# Substitutions in a minibinder against a Bacteroidota pyrophosphokinase

The target is 2-amino-4-hydroxy-6-hydroxymethyldihydropteridine pyrophosphokinase from Bacteroidota: MKGIYLLLGTNLGERKENLKIASMKIEEQVGQILNYSSIYETAAWGKTDQPNFYNAVLEIEADISPEDLIKKCLLIEKEMGRKRIEKWAERLIDIDILYMDDWIVKTNDLRIPHPRIQDRAFTLIPMNELNKTFKHPIFLKTQHELLKSCSDNLKVKKIDKKKPEGDLRA

The starting design is a 69-residue minibinder: QRRANGRLEFRAGQSLEDVIDEAEEMLRSGEIDLDDLREFQQFLLLPLKNSGKADAVERRFREIIEAAQ

This is the structural model for those sequences.
């Protein structure tokens, strides 16, 4: 199956390194990475002393069920561990499933497409870098059309191109 | 006895109408219950809010729910 898109997010520790490690684990445990977006920076919510988020989108090819995909994503998040922030233990990496081609999946633990894509510039901008013509299976709109209609005002800044230093494959 | 977690999975090339019709078949067969169907309705309507399709989807789900009660 082509057309699997994963959103990586991190705002703790060595953020670029976290994205790189997560990408390596995804290629080992999930499937072949066909493409990487640039790294994008957005504001962290709630805590004034937390770093901004780094986000990137991966395009994956894998022969995998939705259930196994979420299990592997959660396992990778767990393997990468947590960092203690005040009284909370915060994840070093978040891995969200955005799309599995044109699948529509709803379970207690899984929603595909991700239910908030249309509302999040930090998702739509890297998706547009990778595949602006990809259609959302519920909206039946392209990523370009979704970005044009997105009302999210959160500033999203490209900080790294796919190559060289931001290469998530190596 | 149904022990699944309300799993609704649909493939490439289906229209929303076909997806909803398939969800109705799963309700009739007992693969899902009414709570699963209502959660699926909410899941589909979230991206469709303010679109021309939202009213048709709501109406179709209302028909399915009323027929099952």
């Amino acid at each position: 199956m082509k057309g699997i898109y994963l959103l990586l997010g991190t705002n703790l520790g060595e953020r670029k390194e976290n994205l790189k490690i997560a990408s390596m684990k995804i290629e080992e445990q999930v499937g072949q990475i066909l493409n990487y977006s640039s790294i994008y920076e957005t504001a962290a919510w709630g805590k004034t002393d937390q770093p901004n988020f780094y986000n990137a989108v991966l395009e994956i090819e894998a022969d995998i069920s939705p259930e196994d995909l979420i299990k592997k994503c959660l396992l990778i998040e767990k393997e990468m561990g947590r960092k203690r922030i005040e009284k909370w233990a915060e994840r070093l990496i978040d891995i969200d499933i955005l799309y599995m081609d044109d699948w529509i999946v709803k379970t207690n633990d899984l929603r595909i497409p991700h239910p908030r894509i249309q509302d999040r510039a930090f998702t739509l901008i890297p998706m547009n870098e990778l595949n602006k013509t990809f259609k959302h299976p519920i909206f039946l709109k392209t990523q370009h059309e979704l970005l044009k209609s997105c009302s999210d005002n959160l500033k999203v800044k490209k900080i790294d191109k796919k190559k060289p230093e931001g290469d998530l494959r190596a | 006895q149904r022990r699944a977690n309300g799993r609704l999975e649909f493939r490439a090339g289906q229209s929303l109408e076909d997806v909803i019709d398939e969800a109705e078949e799963m309700l009739r067969s007992g693969e899902i219950d009414l709570d699963d169907l209502r959660e699926f309705q909410q899941f589909l309507l979230l991206p469709l809010k303010n679109s021309g399709k939202a009213d048709a989807v709501e109406r179709r789900f209302r028909e399915i729910i009323e027929a099952a009660q």

The site on the target includes a strand running from I104 through V105 and K106 to T107, preceded by the loop residues D102 and W103. Nearby are R111 and I112, also in a strand, and loops carrying P113, P115, H136, I138 and F139. Helices contribute the polar E67, Q118 and D119.

All structures and binding effects described here are computed, and none is measured. Every substitution is made in the binder, on the running best.

## Round 1: N5D, R7K and A12G

The loop substitutions N5D, R7K and A12G leave predicted binding about the same. The starting design has no reliable placement on the target. In the variant, K7 rests against target T107, the G12 backbone hydrogen-bonds to target D102, and D5 finds no lasting partner. These contacts bring no clear gain, so the start remains the running best.

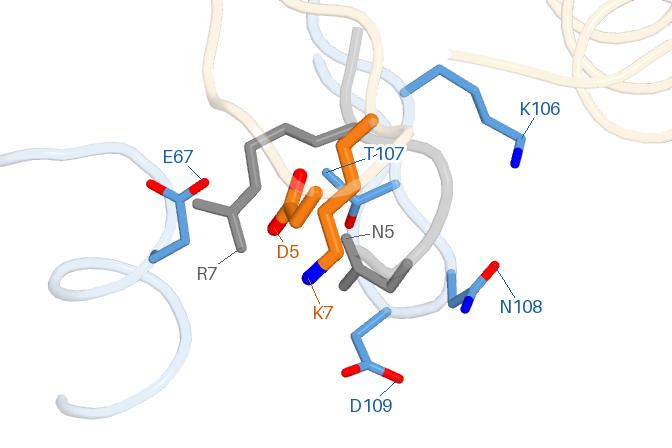
R7K and N5D near target E67, K106 and T107, with old side chains gray, new ones orange and target residues blue. Dashes in these pictures mark polar contacts in a single prediction; the text counts only contacts that most of the models share.

## Round 2: G6A

G6A is predicted to weaken binding and is dropped. Neither version docks convincingly, so contacts cannot explain the result. This binder loop may need a backbone conformation that comes more easily to glycine.

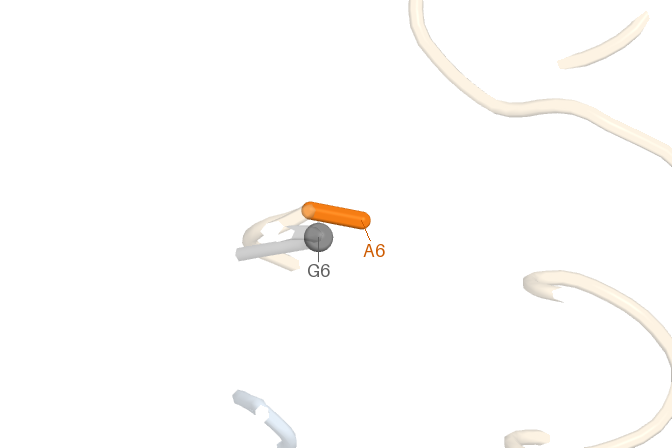
G6A, with no target residue close enough to be drawn.

## Round 3: L8D, G13Y and L16M

With L8D, G13Y and L16M, the modelled interface deteriorates, and the binder still has no settled position. Aspartate is a poor strand former and may suit position 8 badly, but its effect cannot be separated from the loop and first-helix changes. None is kept.

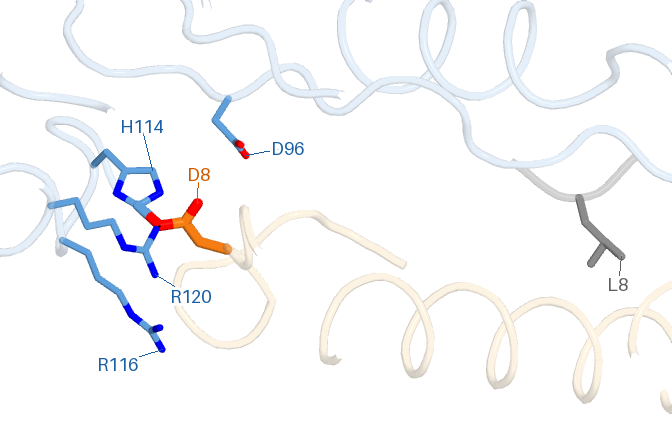
L8D, with the old binder laid onto the new pose, near target D96, H114, R116 and R120.

## Round 4: R7E, L8F and E9I

R7E, L8F and E9I improve the modelled interface and become part of the running best. The binder now docks in a defined way. In its strand, F8 makes a backbone-to-backbone hydrogen bond with target K106 and lies against that residue, while I9 covers target W103 and V105.

This looks like strand pairing, plausibly helped by exchanging a charged glutamate for a nonpolar, strand-favoring isoleucine. E7 touches target T107 but also sits near the like charge of target E67, so the three substitutions need not all be helping.

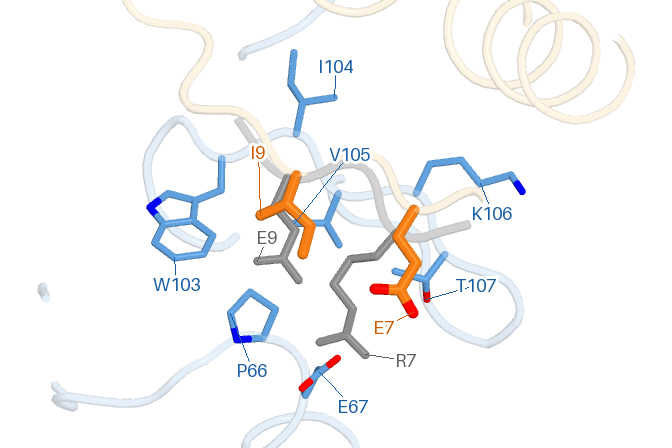
E9I and R7E beside target E67, W103, V105 and T107.

## Round 5: G6N, F43V and L44A

Together, G6N, F43V and L44A are predicted to weaken binding greatly. In the running best, F43 on the second helix reaches target V105, K106, R111 and I138, and L44 also meets I138, whereas G6 only grazes K106. The variant loses its defined placement and is discarded. Shortening both helix side chains probably hollows out a nonpolar contact, though the loss of glycine may also count.

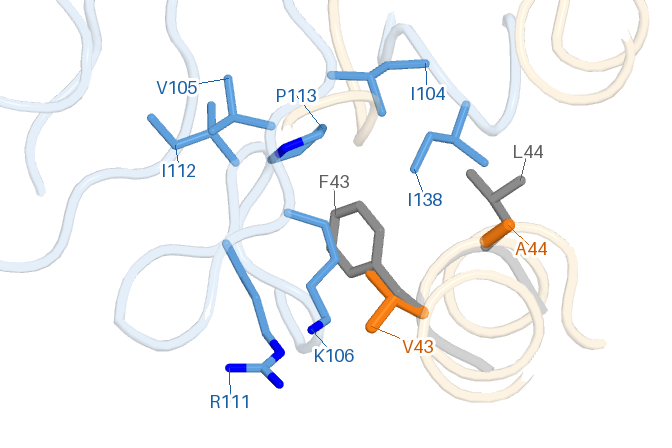
F43V and L44A, laid onto the earlier design's pose, near target V105, K106, R111 and I138.

## Round 6: F8Y, Q14M and L46W

F8Y, Q14M and L46W make the modelled interface deteriorate sharply and are rejected. Beforehand, F8 pairs with target K106, L46 leans on target P115, and Q14 has no steady partner; afterwards, the docking is uncertain. The bulky tryptophan or the added hydroxyl at position 8 could be hard to accommodate.

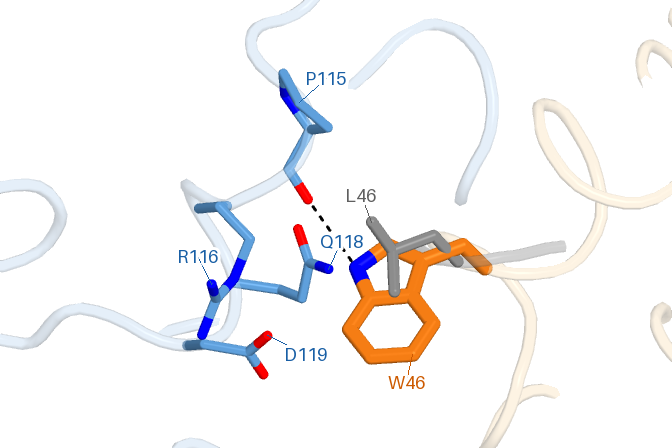
L46W near target P115, R116, Q118 and D119.

## Round 7: F8V, A12H and K53T

Predicted binding weakens with F8V, A12H and K53T, so the running best stands. Its A12 shares a backbone hydrogen bond with target D102 and fits against target I104 and P137, while K53 only brushes target L140. The variant cannot be placed reliably. Histidine may crowd the space around position 12, and valine offers target K106 less surface than phenylalanine does.

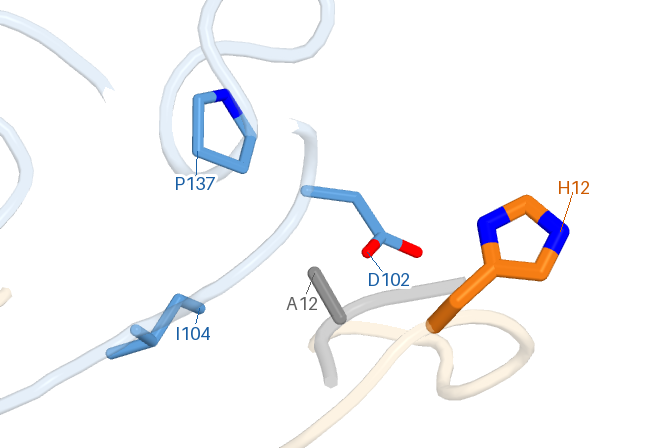
A12H, laid onto the earlier design's pose, beside target D102, I104 and P137.

## Round 8: E7N, A12I and L46Y

The modelled interface deteriorates with E7N, A12I and L46Y, and they are set aside. Locally, each looks reasonable. N7 still meets target T107 without the charge repulsion, I12 keeps the backbone bond to target D102, and Y46 stays on target P115 while adding a hydrogen bond to target R116.

Elsewhere, F43 gains contact with target I104, but R11 no longer rests on target D102, nor P47 on target H136. The larger side chains may shift the binder enough to outweigh the new hydrogen bond.

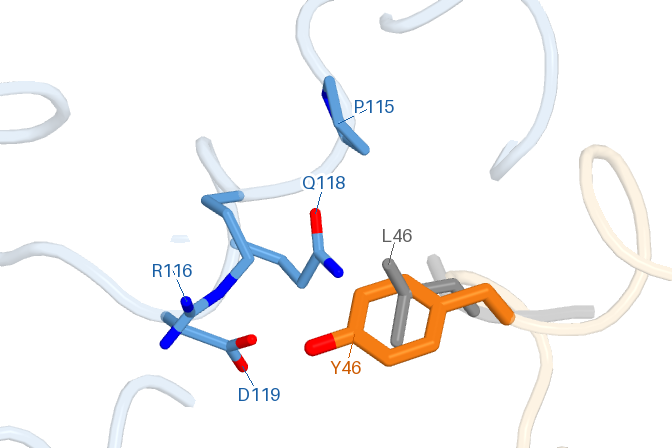
L46Y alongside target P115, R116, Q118 and D119.

## Round 9: A12G

On its own, A12G is predicted to strengthen binding and is carried forward. Glycine gives up alanine's backbone bond to target D102 and its contacts with target I104 and P137, and only skims D102 and W103. I9 loses target W103, and R11 loses both its salt bridge to target D101 and its contact with D102.

The gain is that binder F10 settles against target I104. A smaller, more flexible loop residue may let the strand seat better. The same substitution brought no net gain in round 1, with different companions and before the strand changed.

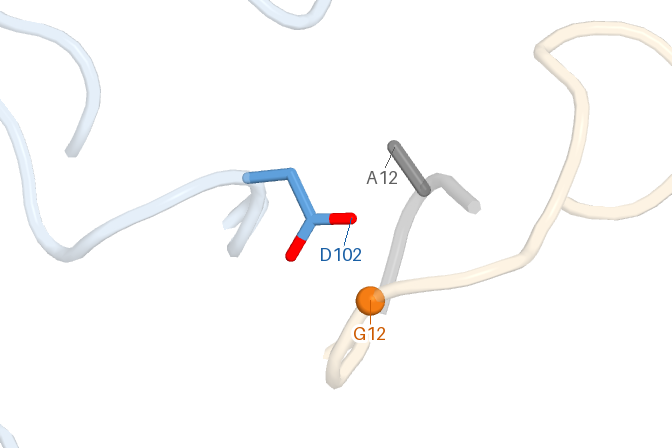
A12G beside target D102, with the old binder laid onto the new pose.

## Round 10: L46I

L46I leaves the modelled interface essentially unchanged and is not adopted. Both isomers sit against target P115, which suggests that this contact tolerates either branching pattern in an aliphatic side chain of this size.

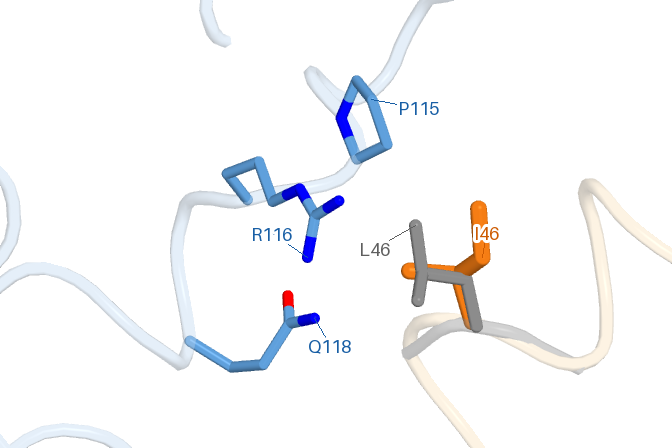
L46I near target P115, R116 and Q118.

## Round 11: A4P and K53L

With A4P and K53L, the modelled interface improves greatly, and both enter the running best. Their direct contacts explain little: position 4 has no steady partner before or after, and position 53 moves from grazing target L140 to grazing target I138 and F139.

Around them, F40 gains target I104 and S51 gains target F139, which P47 releases. Proline may stiffen the N-terminal loop, or removing lysine may let the helices settle differently; neither substitution is tested alone.

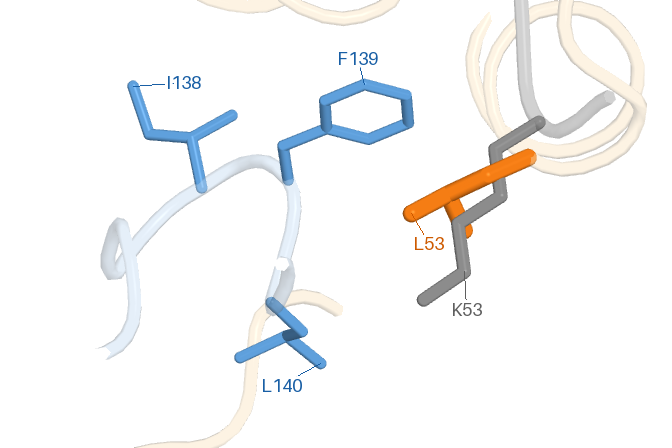
K53L near target I138, F139 and L140.

## Round 12: F10H, F43D and L46H

F10H, F43D and L46H are predicted to weaken binding severely and are discarded. All three replace nonpolar contacts: F10 lies on target I104 and pairs with its backbone, F43 spans target V105, K106, R111 and I138, and L46 meets target P115. No dependable docking remains. Burying aspartate in place of F43 should be especially costly, although the histidines may contribute.

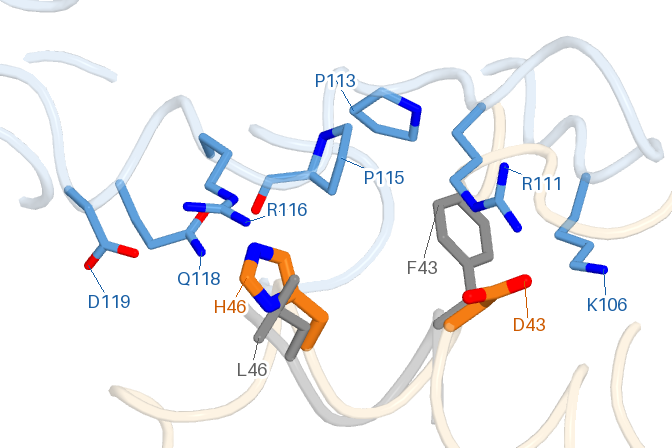
F43D and L46H, laid onto the earlier design's pose, near target K106, R111, P113 and P115.

## Round 13: F8L, G13P and L46H

After F8L, G13P and L46H, the modelled interface deteriorates markedly, and the running best is retained. L8 preserves the backbone bond to target K106 but loses the packing against it. P13, which has no amide hydrogen, loses the backbone bond that G13 makes to target D102.

H46 stays on target P115 and hydrogen-bonds to its backbone, but the salt bridge from binder K49 to target D119 disappears. New contacts from N5 to target N108 and from G12 to target D102 evidently do not compensate.

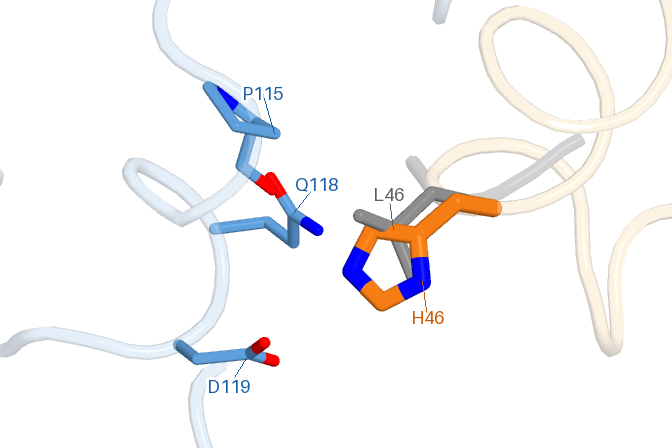
L46H beside target P115, Q118 and D119.

## Round 14: F40L, F43V and P47D

A large loss in predicted binding follows F40L, F43V and P47D, and none is kept. In the running best, F40 covers target I104 and K106 beside F43, and P47 nestles against target H136 and I138. The variant has no well-defined bound position, plausibly because it removes two aromatic rings and puts a charge on this nonpolar helix face.

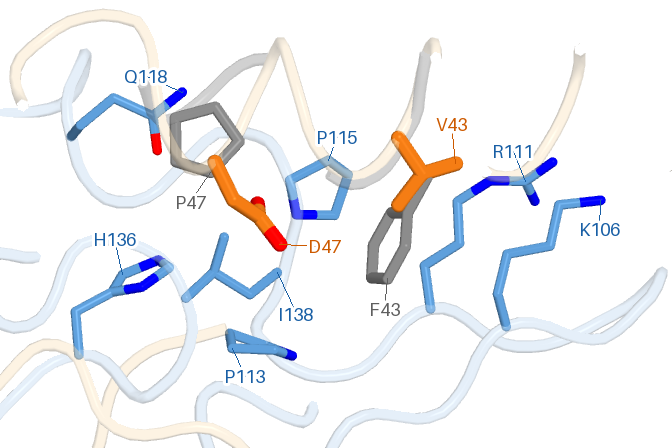
F43V and P47D, laid onto the earlier design's pose, near target K106, R111, H136 and I138.

## Round 15: G6A and G12A

G6A and G12A are predicted to weaken binding substantially, so both glycines stay. A12 recovers its contacts with target D102, I104 and P137, I9 regains target W103, and R11 again bridges to target D101. A6 only brushes target K106 and T107, while N5 picks up target N108.

Yet F10 comes off target I104. This near reversal of round 9 supports the idea that seating the strand matters more than accumulating contacts, although G6A, unfavorable alone in round 2, may share responsibility.

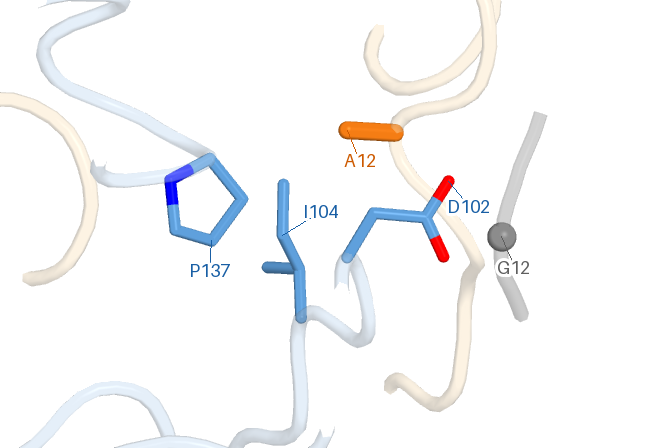
G12A near target D102, I104 and P137, with the old binder laid onto the new pose.

## Round 16: L46I, G52E and L53E

The modelled interface improves with L46I, G52E and L53E, giving a new running best. I46 holds the contact with target P115, and E52, like the glycine before it, has no steady partner. E53 lies against target F139, which leucine only grazed.

Since L46I alone was neutral, the glutamates are the likelier contributors. They may stabilize the start of the third helix, where negative charge is generally favorable, and the methylenes of E53 can rest on an aromatic ring.

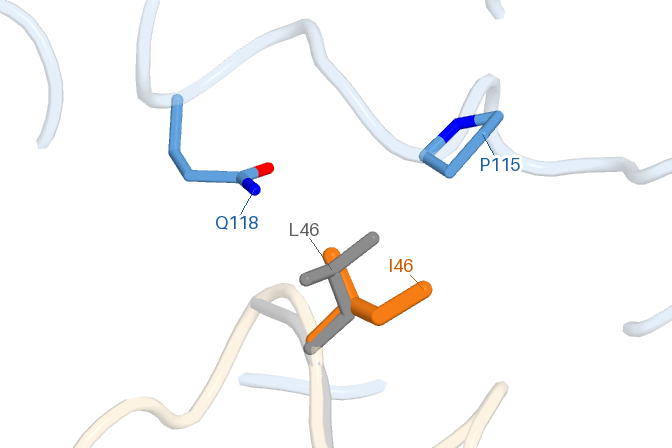
L46I beside target P115 and Q118.

## Round 17: V19I

V19I makes no appreciable difference to predicted binding and is left out. From the first helix, either side chain only just reaches target I104. Both F10 and F40 lose their packing with I104 at no evident cost, which cautions against attributing earlier outcomes to those contacts alone.

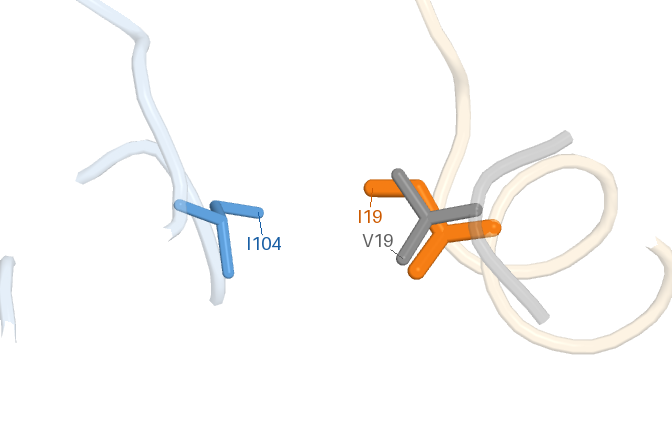
V19I near target I104.

## Round 18: F8E, G12H and P47F

F8E, G12H and P47F cause the modelled interface to deteriorate steeply and are rejected. They remove the ring lying on target K106, enlarge the loop residue beside target D102 and W103, and replace the compact proline against target H136 and I138. The variant has no trustworthy placement, so lost packing and crowding remain only possible explanations.

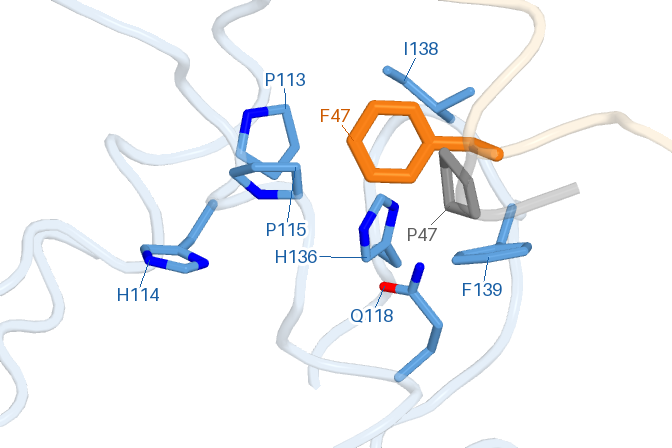
P47F among target P113, P115, H136, I138 and F139.

## The final design

The best design overall comes from round 16: QRRPNGEFIFRGGQSLEDVIDEAEEMLRSGEIDLDDLREFQQFLLIPLKNSEEADAVERRFREIIEAAQ

It carries A4P, R7E, L8F, E9I, A12G, L46I, G52E and K53E relative to the start. Its interface is modelled with confidence, and it is predicted to bind far better.

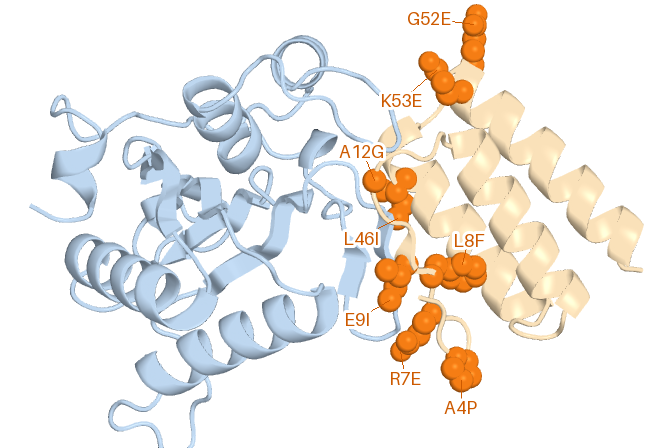
The whole final complex, with the target pale blue, the binder pale orange and side chains that differ from the start as orange spheres.

## What this target wants from a binder

The predictions favor a short hydrophobic strand alongside the target's own. Binder F8 and F10 pair with the backbone of target K106 and I104, and I9 covers target W103 and V105. In the following loop, glycine is preferred to alanine at position 12, and G13 offers a backbone bond to target D102.

They also favor a largely nonpolar helix face: aromatic F40 and F43 over the target strand, L44, a compact P47 and L48 around target I138, and leucine or isoleucine at position 46 on target P115. At the rim, binder E39 and K49 form salt bridges with target K106 and D119, while S51 and E53 meet target F139. Proline at position 4 and glutamates at 52 and 53 belong to favorable combinations.

The predictions disfavor variants that shrink or charge the aromatic positions, replace glycine at 6, 12 or 13, or put rings at position 46, even when new hydrogen bonds appear. Most of that evidence comes from combined substitutions, so it supports the overall pattern more firmly than any single residue.